# Reshaping a minibinder against a DUF4303 protein, one swap at a time

Our target is a DUF4303 domain-containing protein from an Actinomycetes bacterium: MIHDNPLLGPEWDALAEALALVMTQTKKHDTFCITTYGRRYNLSPNTSPYFQGFRDGHGELFIEAAANLICNPPLTDEEFAMMEFLSWDKPALSPEEFKDEDRLAEANDRPNFERRFDDSVDPKDIAEFILQTMVVVYGLTEDDFFNFGNETTSNRVEALGKLGRLKYSEGNPWRQIFAMPGKHLDMLK

We start from this 64-residue minibinder: MKKYFFESEDVMRAYVSFMFKVFKAYGIDLTQEEIKEMLESKDPEEAFKEVQKLLQKKIDEEEQ

The predicted pose of the binder on its target:
Amino acid sequence: MIHDNPLLGPEWDALAEALALVMTQTKKHDTFCITTYGRRYNLSPNTSPYFQGFRDGHGELFIEAAANLICNPPLTDEEFAMMEFLSWDKPALSPEEFKDEDRLAEANDRPNFERRFDDSVDPKDIAEFILQTMVVVYGLTEDDFFNFGNETTSNRVEALGKLGRLKYSEGNPWRQIFAMPGKHLDMLK
Amino acid sequence: MKKYFFESEDVMRAYVSFMFKVFKAYGIDLTQEEIKEMLESKDPEEAFKEVQKLLQKKIDEEEQ
Repeated sequence: MIHDNPLLGPEWDALAEALALVMTQTKKHDTFCITTYGRRYNLSPNTSPYFQGFRDGHGELFIEAAANLICNPPLTDEEFAMMEFLSWDKPALSPEEFKDEDRLAEANDRPNFERRFDDSVDPKDIAEFILQTMVVVYGLTEDDFFNFGNETTSNRVEALGKLGRLKYSEGNPWRQIFAMPGKHLDMLK
Repeated sequence: MKKYFFESEDVMRAYVSFMFKVFKAYGIDLTQEEIKEMLESKDPEEAFKEVQKLLQKKIDEEEQ
């Protein structure tokens, strides 16, 4: 089982701890966003994979992972298959269908991969699952950049990165990264 | 084509789809088109504040 991955070295410990904190601190009705700046994806938040999710009123955690509306270069058929192997539910379109601009509206209900966890699942296990997805499917490395935030609460996830590449956005990362495009460049130093 | 709220229509599409699921789970009855219009009709900073206020209000109501 890869999500318990003993092959991920200690360079990932700080990210794993930060992810576990995000999962723990996402309370009922809270949302979270985890964005990346992958060298594979030209270090752009508009083309790099991301995760977003919320905890519903019953405690179930719903998570989305970026598919080919966002990822550029797009994920391959093999990478879609690996997402399924890791137990992500597929988006509405296949990799080839995402290339057809006339078909993109068909993705509106399910543009991304999805996964749900009930409230009995250890937040550390969810965090390891997300990290495994980052490394195994998206091809992110310890040299890439990562950013976190909770949208609807006063709780904050502080960056715990010993690698100096973890960033914390105050409030909603979507607002700070995607709606104010000039500011995200400073985060890469 | 650039949108005022997001640089990418694809980012907007993904965000609106996600927020629809969030709003629906919180009992906020807005369609994806209504959510997109709300985000595009305002300055981005004001639009995000409105979203945050709606979500927090529903959370407060459920906690009673």

All structures and binding effects here come from computation, and none has been measured.

Let's look at the site. The binder's first helix lies across the target's strands, which offer aromatic F54 and F62 beside acidic E64 and E114. Target loops surround this floor, including those bearing H29, L69, N108 and W174. The binder's second helix reaches the N108 loop, and its third meets the target near H29 and W174.

Each mutant is made from, and compared with, the best design so far, which we call the template.

## 1. Q52N

We begin with Q52N, and the modelled interaction stays about the same. In the binder's third helix, glutamine only grazes target E151 and N172. The shorter asparagine hydrogen-bonds to E151, but this brings no clear benefit, so we keep the starting template.

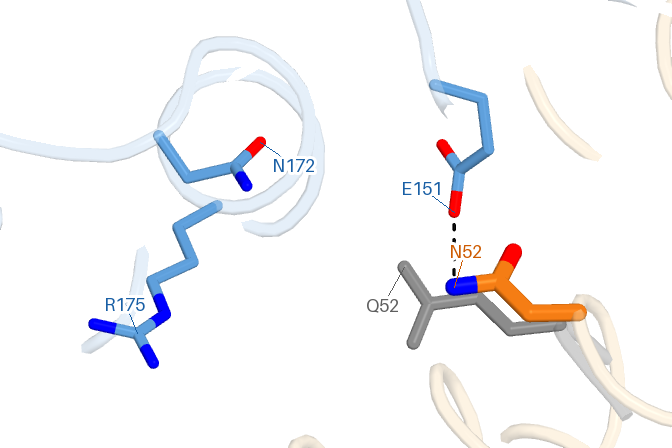
Q52N near target E151, N172 and R175, with the old side chain gray, the new one orange and target residues blue. Throughout, dashed lines are the polar contacts of just the one model drawn; the text counts only contacts that most of the models share.

## 2. R13P

R13P gives a large predicted loss. From the first helix, arginine rests against target L69 and L104 and hydrogen-bonds to N108. The mutant cannot be placed reliably. Proline removes that long side chain and probably disturbs the helix too.

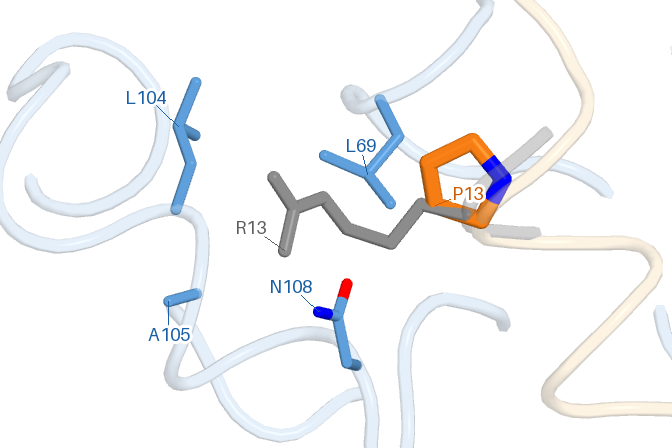
R13P with target L69, L104, A105 and N108.

## 3. F18E

With F18E, the modelled interaction gets much weaker. This first-helix phenylalanine sits on the target's strands, touching T31, Q52, G53, F54 and E64. Glutamate yields no dependable arrangement, plausibly because it would bury a negative charge beside target E64.

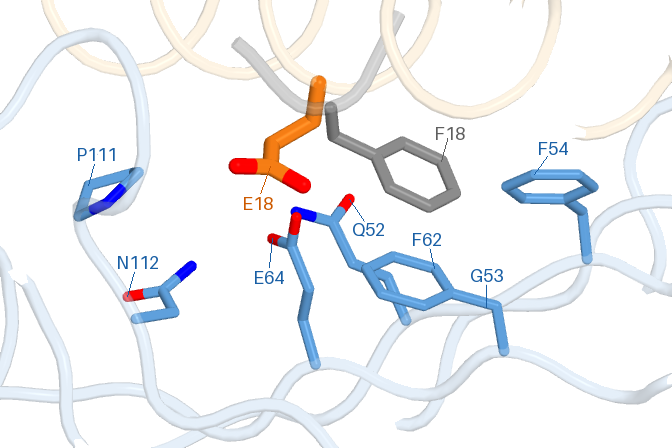
F18E laid onto the template's pose, among target Q52, F54, F62 and E64.

## 4. F18W

F18W comes out level in the prediction. Tryptophan covers much the same floor, trading target T31 for F62. The site seems to accept a larger aromatic ring without rewarding it, and the template keeps phenylalanine.

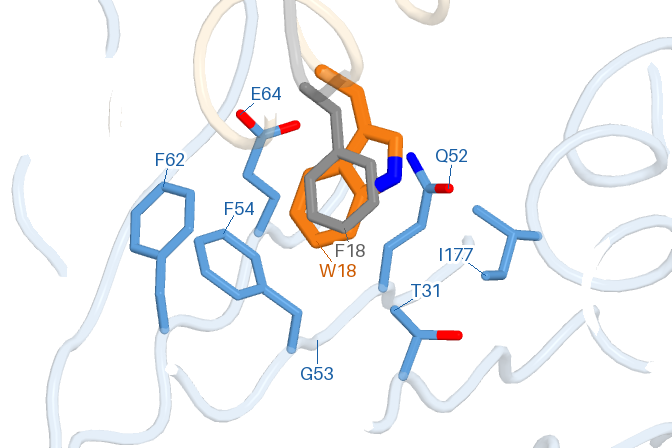
F18W with target T31, Q52, F54, F62 and E64.

## 5. Q32D

Next is Q32D, which falls far behind in the prediction. Glutamine reaches from the second helix to hydrogen-bond with the backbone of target N108. Aspartate is shorter, charged and unable to donate that kind of bond, which may explain why no convincing complex emerges.

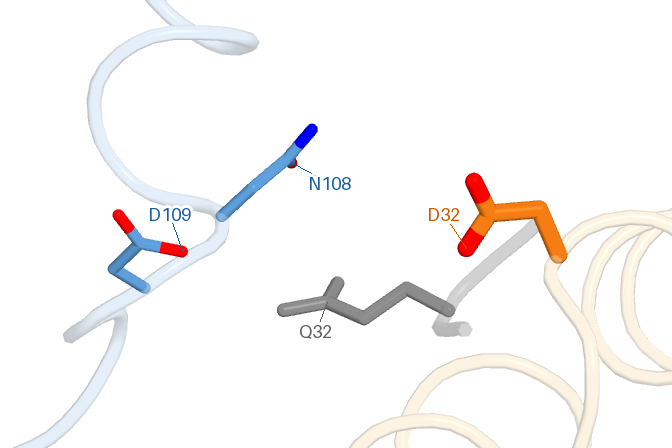
Q32D laid onto the template's pose, beside target N108 and D109.

## 6. F18H

For F18H, the predicted loss is large. Where phenylalanine covers the strands around target F54, histidine leaves the binder's placement uncertain. Taken with glutamate and tryptophan, this suggests that the position needs a large, hydrophobic side chain, and a small polar ring falls short.

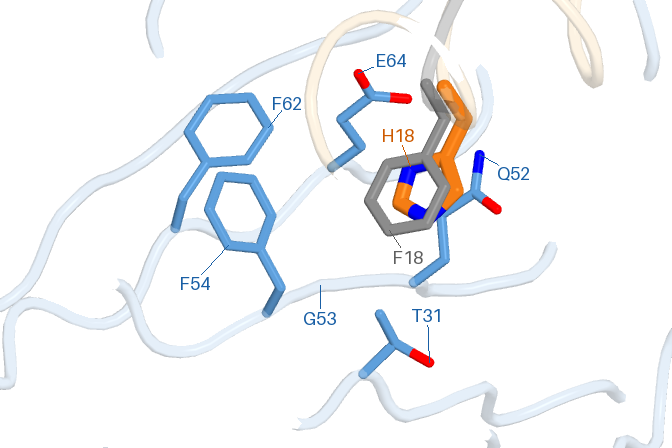
F18H laid onto the template's pose, among target T31, Q52, F54 and E64.

## 7. M12Q

M12Q leaves the modelled interaction essentially unchanged. Although this position belongs to the first helix, neither methionine nor glutamine keeps a contact with the target. We do not carry the swap forward.

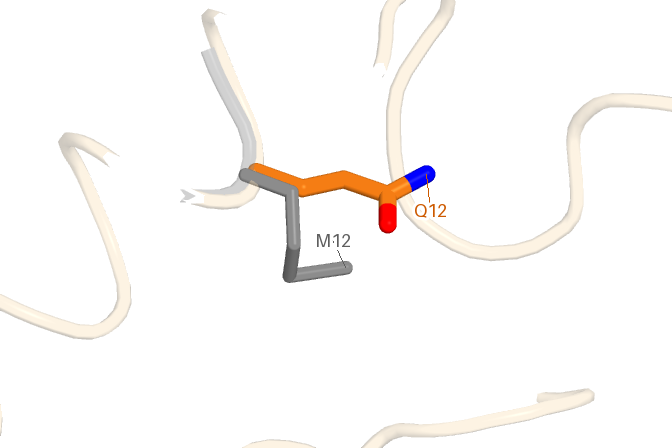
M12Q, with no target residue close enough to draw.

## 8. Q32N

Q32N makes the modelled interaction much weaker. Glutamine bonds to the backbone of target N108, whereas this mutant has no trustworthy bound position. Asparagine offers the same amide on a chain one carbon shorter, so reach appears to matter.

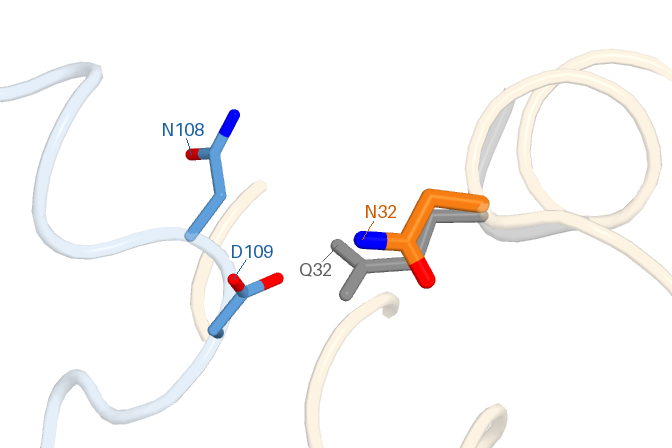
Q32N beside target N108 and D109.

## 9. S17P

S17P comes out behind in the prediction. In the first helix, serine hydrogen-bonds to the backbone of target N108 and nestles against P111. Proline keeps the P111 contact but loses the bond, and it may also strain the helix.

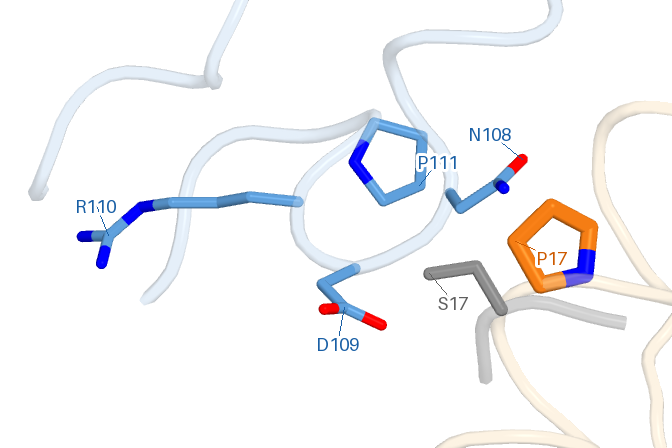
S17P beside the target loop from N108 to P111.

## 10. S17H

S17H brings a predicted loss. Histidine gives up the bond to target N108 and forms others with E64 and the backbone of D109. Meanwhile, binder K21 loses its salt bridge and hydrogen bond to those very partners. The new contacts seem to come at a neighbour's expense.

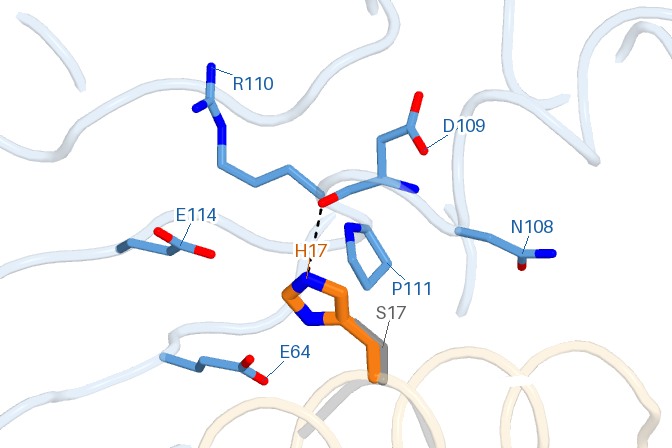
S17H with target E64, N108, D109, P111 and E114.

## 11. F6V

With F6V, the prediction hardly moves. Phenylalanine, in the loop before the first helix, leans on target W174 and F178, while valine makes no lasting contact. Binder F48 picks up target F178, perhaps compensating. The template stays as it is.

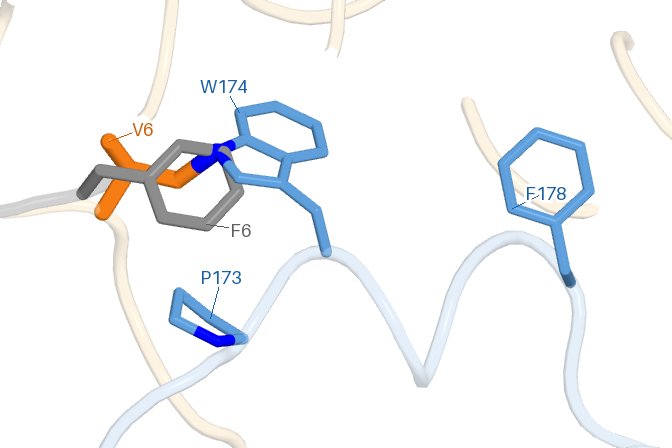
F6V near target P173, W174 and F178.

## 12. S17R

S17R lands far behind in the prediction. Serine fits against target N108 and P111, but with arginine we get no reliable complex to inspect. Together with proline and histidine, this points to a tight spot suited to a small hydrogen-bonding residue.

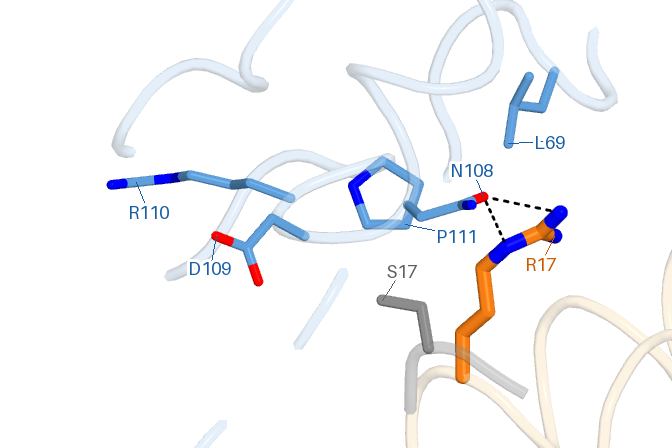
S17R with target L69 and the loop from N108 to P111.

## 13. D10N

With D10N, the modelled interaction gets stronger. Aspartate, early in the first helix, simply touches target L69. Asparagine keeps that contact and adds a hydrogen bond to the L69 backbone, while binder Y26 gains one to the backbone of target R55. Replacing a negative charge with a neutral hydrogen-bond donor probably helps. This mutant becomes our template.

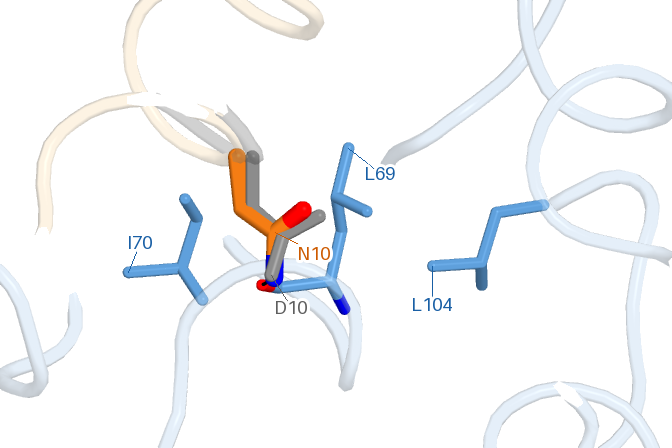
D10N with target L69, I70 and L104.

## 14. N10Y

N10Y ties with the new template in the prediction. Tyrosine loses the backbone bond to target L69, but lies against L69 and L104 and hydrogen-bonds to E101 as the binder shifts. Different neutral donors apparently serve about equally here. We keep asparagine.

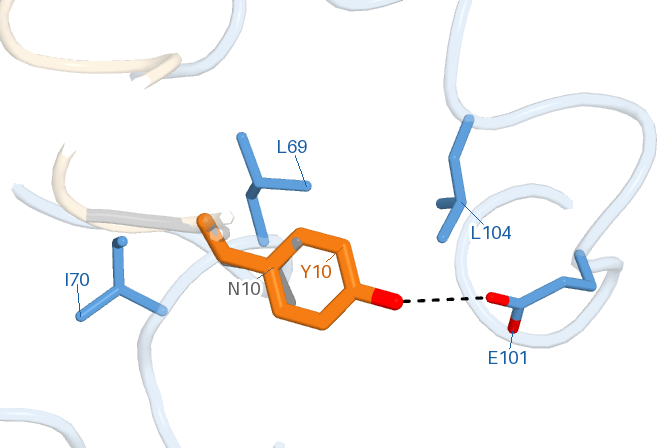
N10Y with target L69, I70, E101 and L104.

## 15. Y26H

Y26H produces neither a predicted gain nor a loss. Late in the first helix, tyrosine touches target H29 and F54 and bonds to the backbones of H29 and R55. Histidine touches and hydrogen-bonds to H29 alone, which seems to suffice. Tyrosine stays in the template.

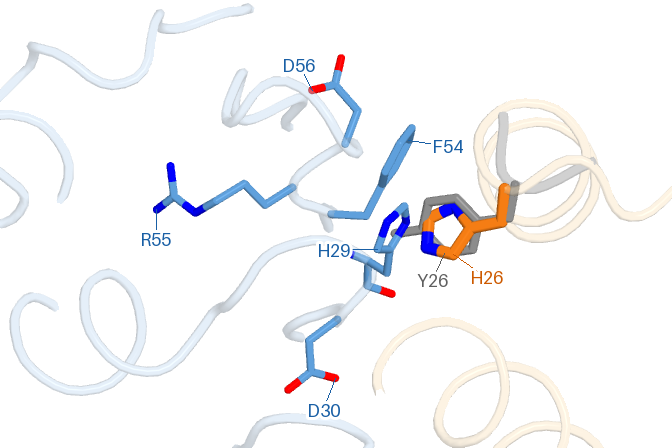
Y26H with target H29, D30, F54 and R55.

## 16. Q32S

Q32S weakens the modelled interaction. Glutamine lies against target N108 and bonds to its backbone, whereas serine holds no steady contact. Its hydroxyl can donate a hydrogen bond, but presumably cannot span the gap.

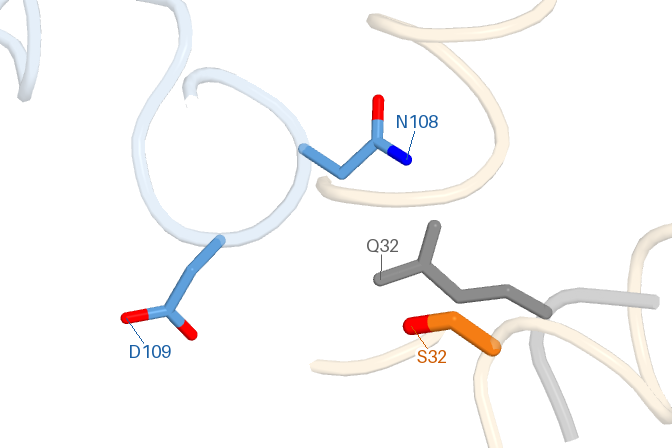
Q32S beside target N108 and D109.

## 17. Q32N

Q32N, now on the template carrying D10N, comes out behind in the prediction. Asparagine loses the bond to target N108 and merely brushes D109. The setback is milder than before, but again suggests that glutamine's length matters.

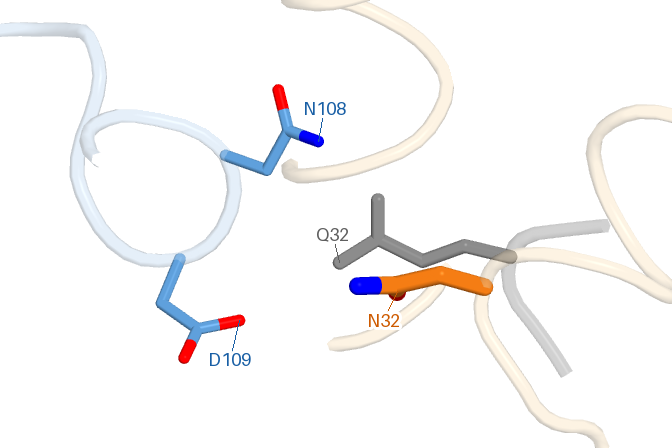
Q32N with target N108 and D109.

## 18. A25Y

A25Y gives a predicted gain. Alanine, late in the first helix, touches only target F54. Tyrosine extends across F54 and D56 and hydrogen-bonds to the backbone of G57, so a ring with a polar tip seems to suit this edge of the strands.

The binder also shifts. Its F5 meets target L163 and N172, and its F18 meets target R156, while its Y26 loses the backbone bonds to target H29 and R55. The gain may therefore reflect the new seating as well as the local contacts. We keep this swap.

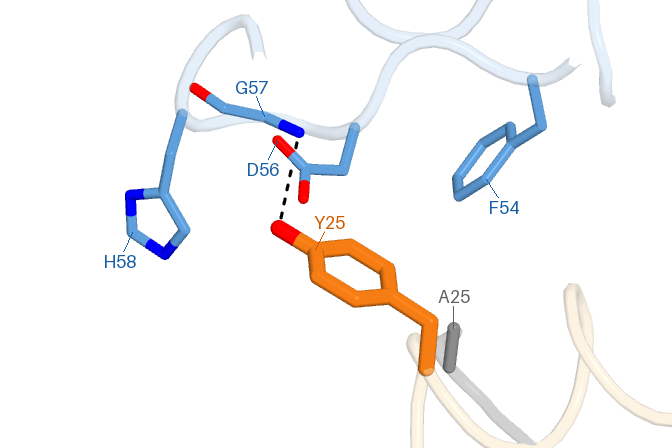
A25Y with target F54, D56, G57 and H58.

## The resulting design

The best design overall is D10N+A25Y: MKKYFFESENVMRAYVSFMFKVFKYYGIDLTQEEIKEMLESKDPEEAFKEVQKLLQKKIDEEEQ

It comes out far ahead of the start in the prediction, and its interface is modelled with confidence. The binder's third helix now runs along the target helix bearing S154, V157 and G161, and binder D43 and E45 form salt bridges with target R165.

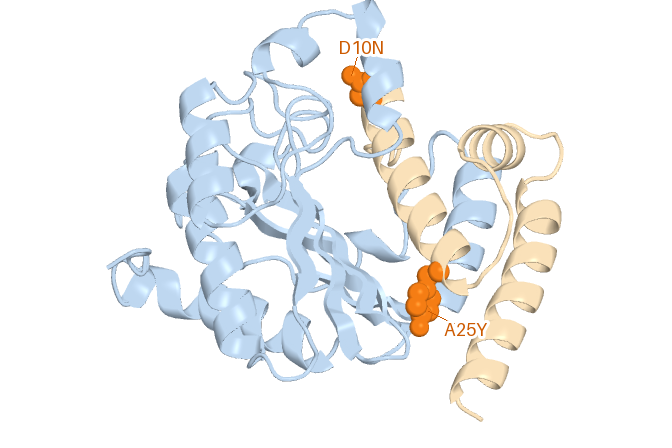
The whole final complex, with the target pale blue, the binder pale orange and the side chains changed by D10N+A25Y as orange spheres.

## What this target wants

The predictions favor a first helix anchored by a large hydrophobic ring, phenylalanine or tryptophan, at binder position 18. Toward the target's N108 loop, they favor a small serine at 17 and a full-length glutamine at 32. Arginine is preferred at 13, though only proline is compared with it. Binder K21 pairs with target E64 and E114 and looks worth preserving, although no swap tests it directly.

The predicted gains come at the ends of that helix: a neutral hydrogen-bond donor at 10, beside target L69, and tyrosine at 25, reaching from target F54 to G57. Binder positions 6, 12, 26 and 52 tolerate the swaps tried, all made before the final shift in pose.

The predictions argue against proline within the first helix, charged or small polar side chains at 18, bulky ones at 17 and shortened ones at 32.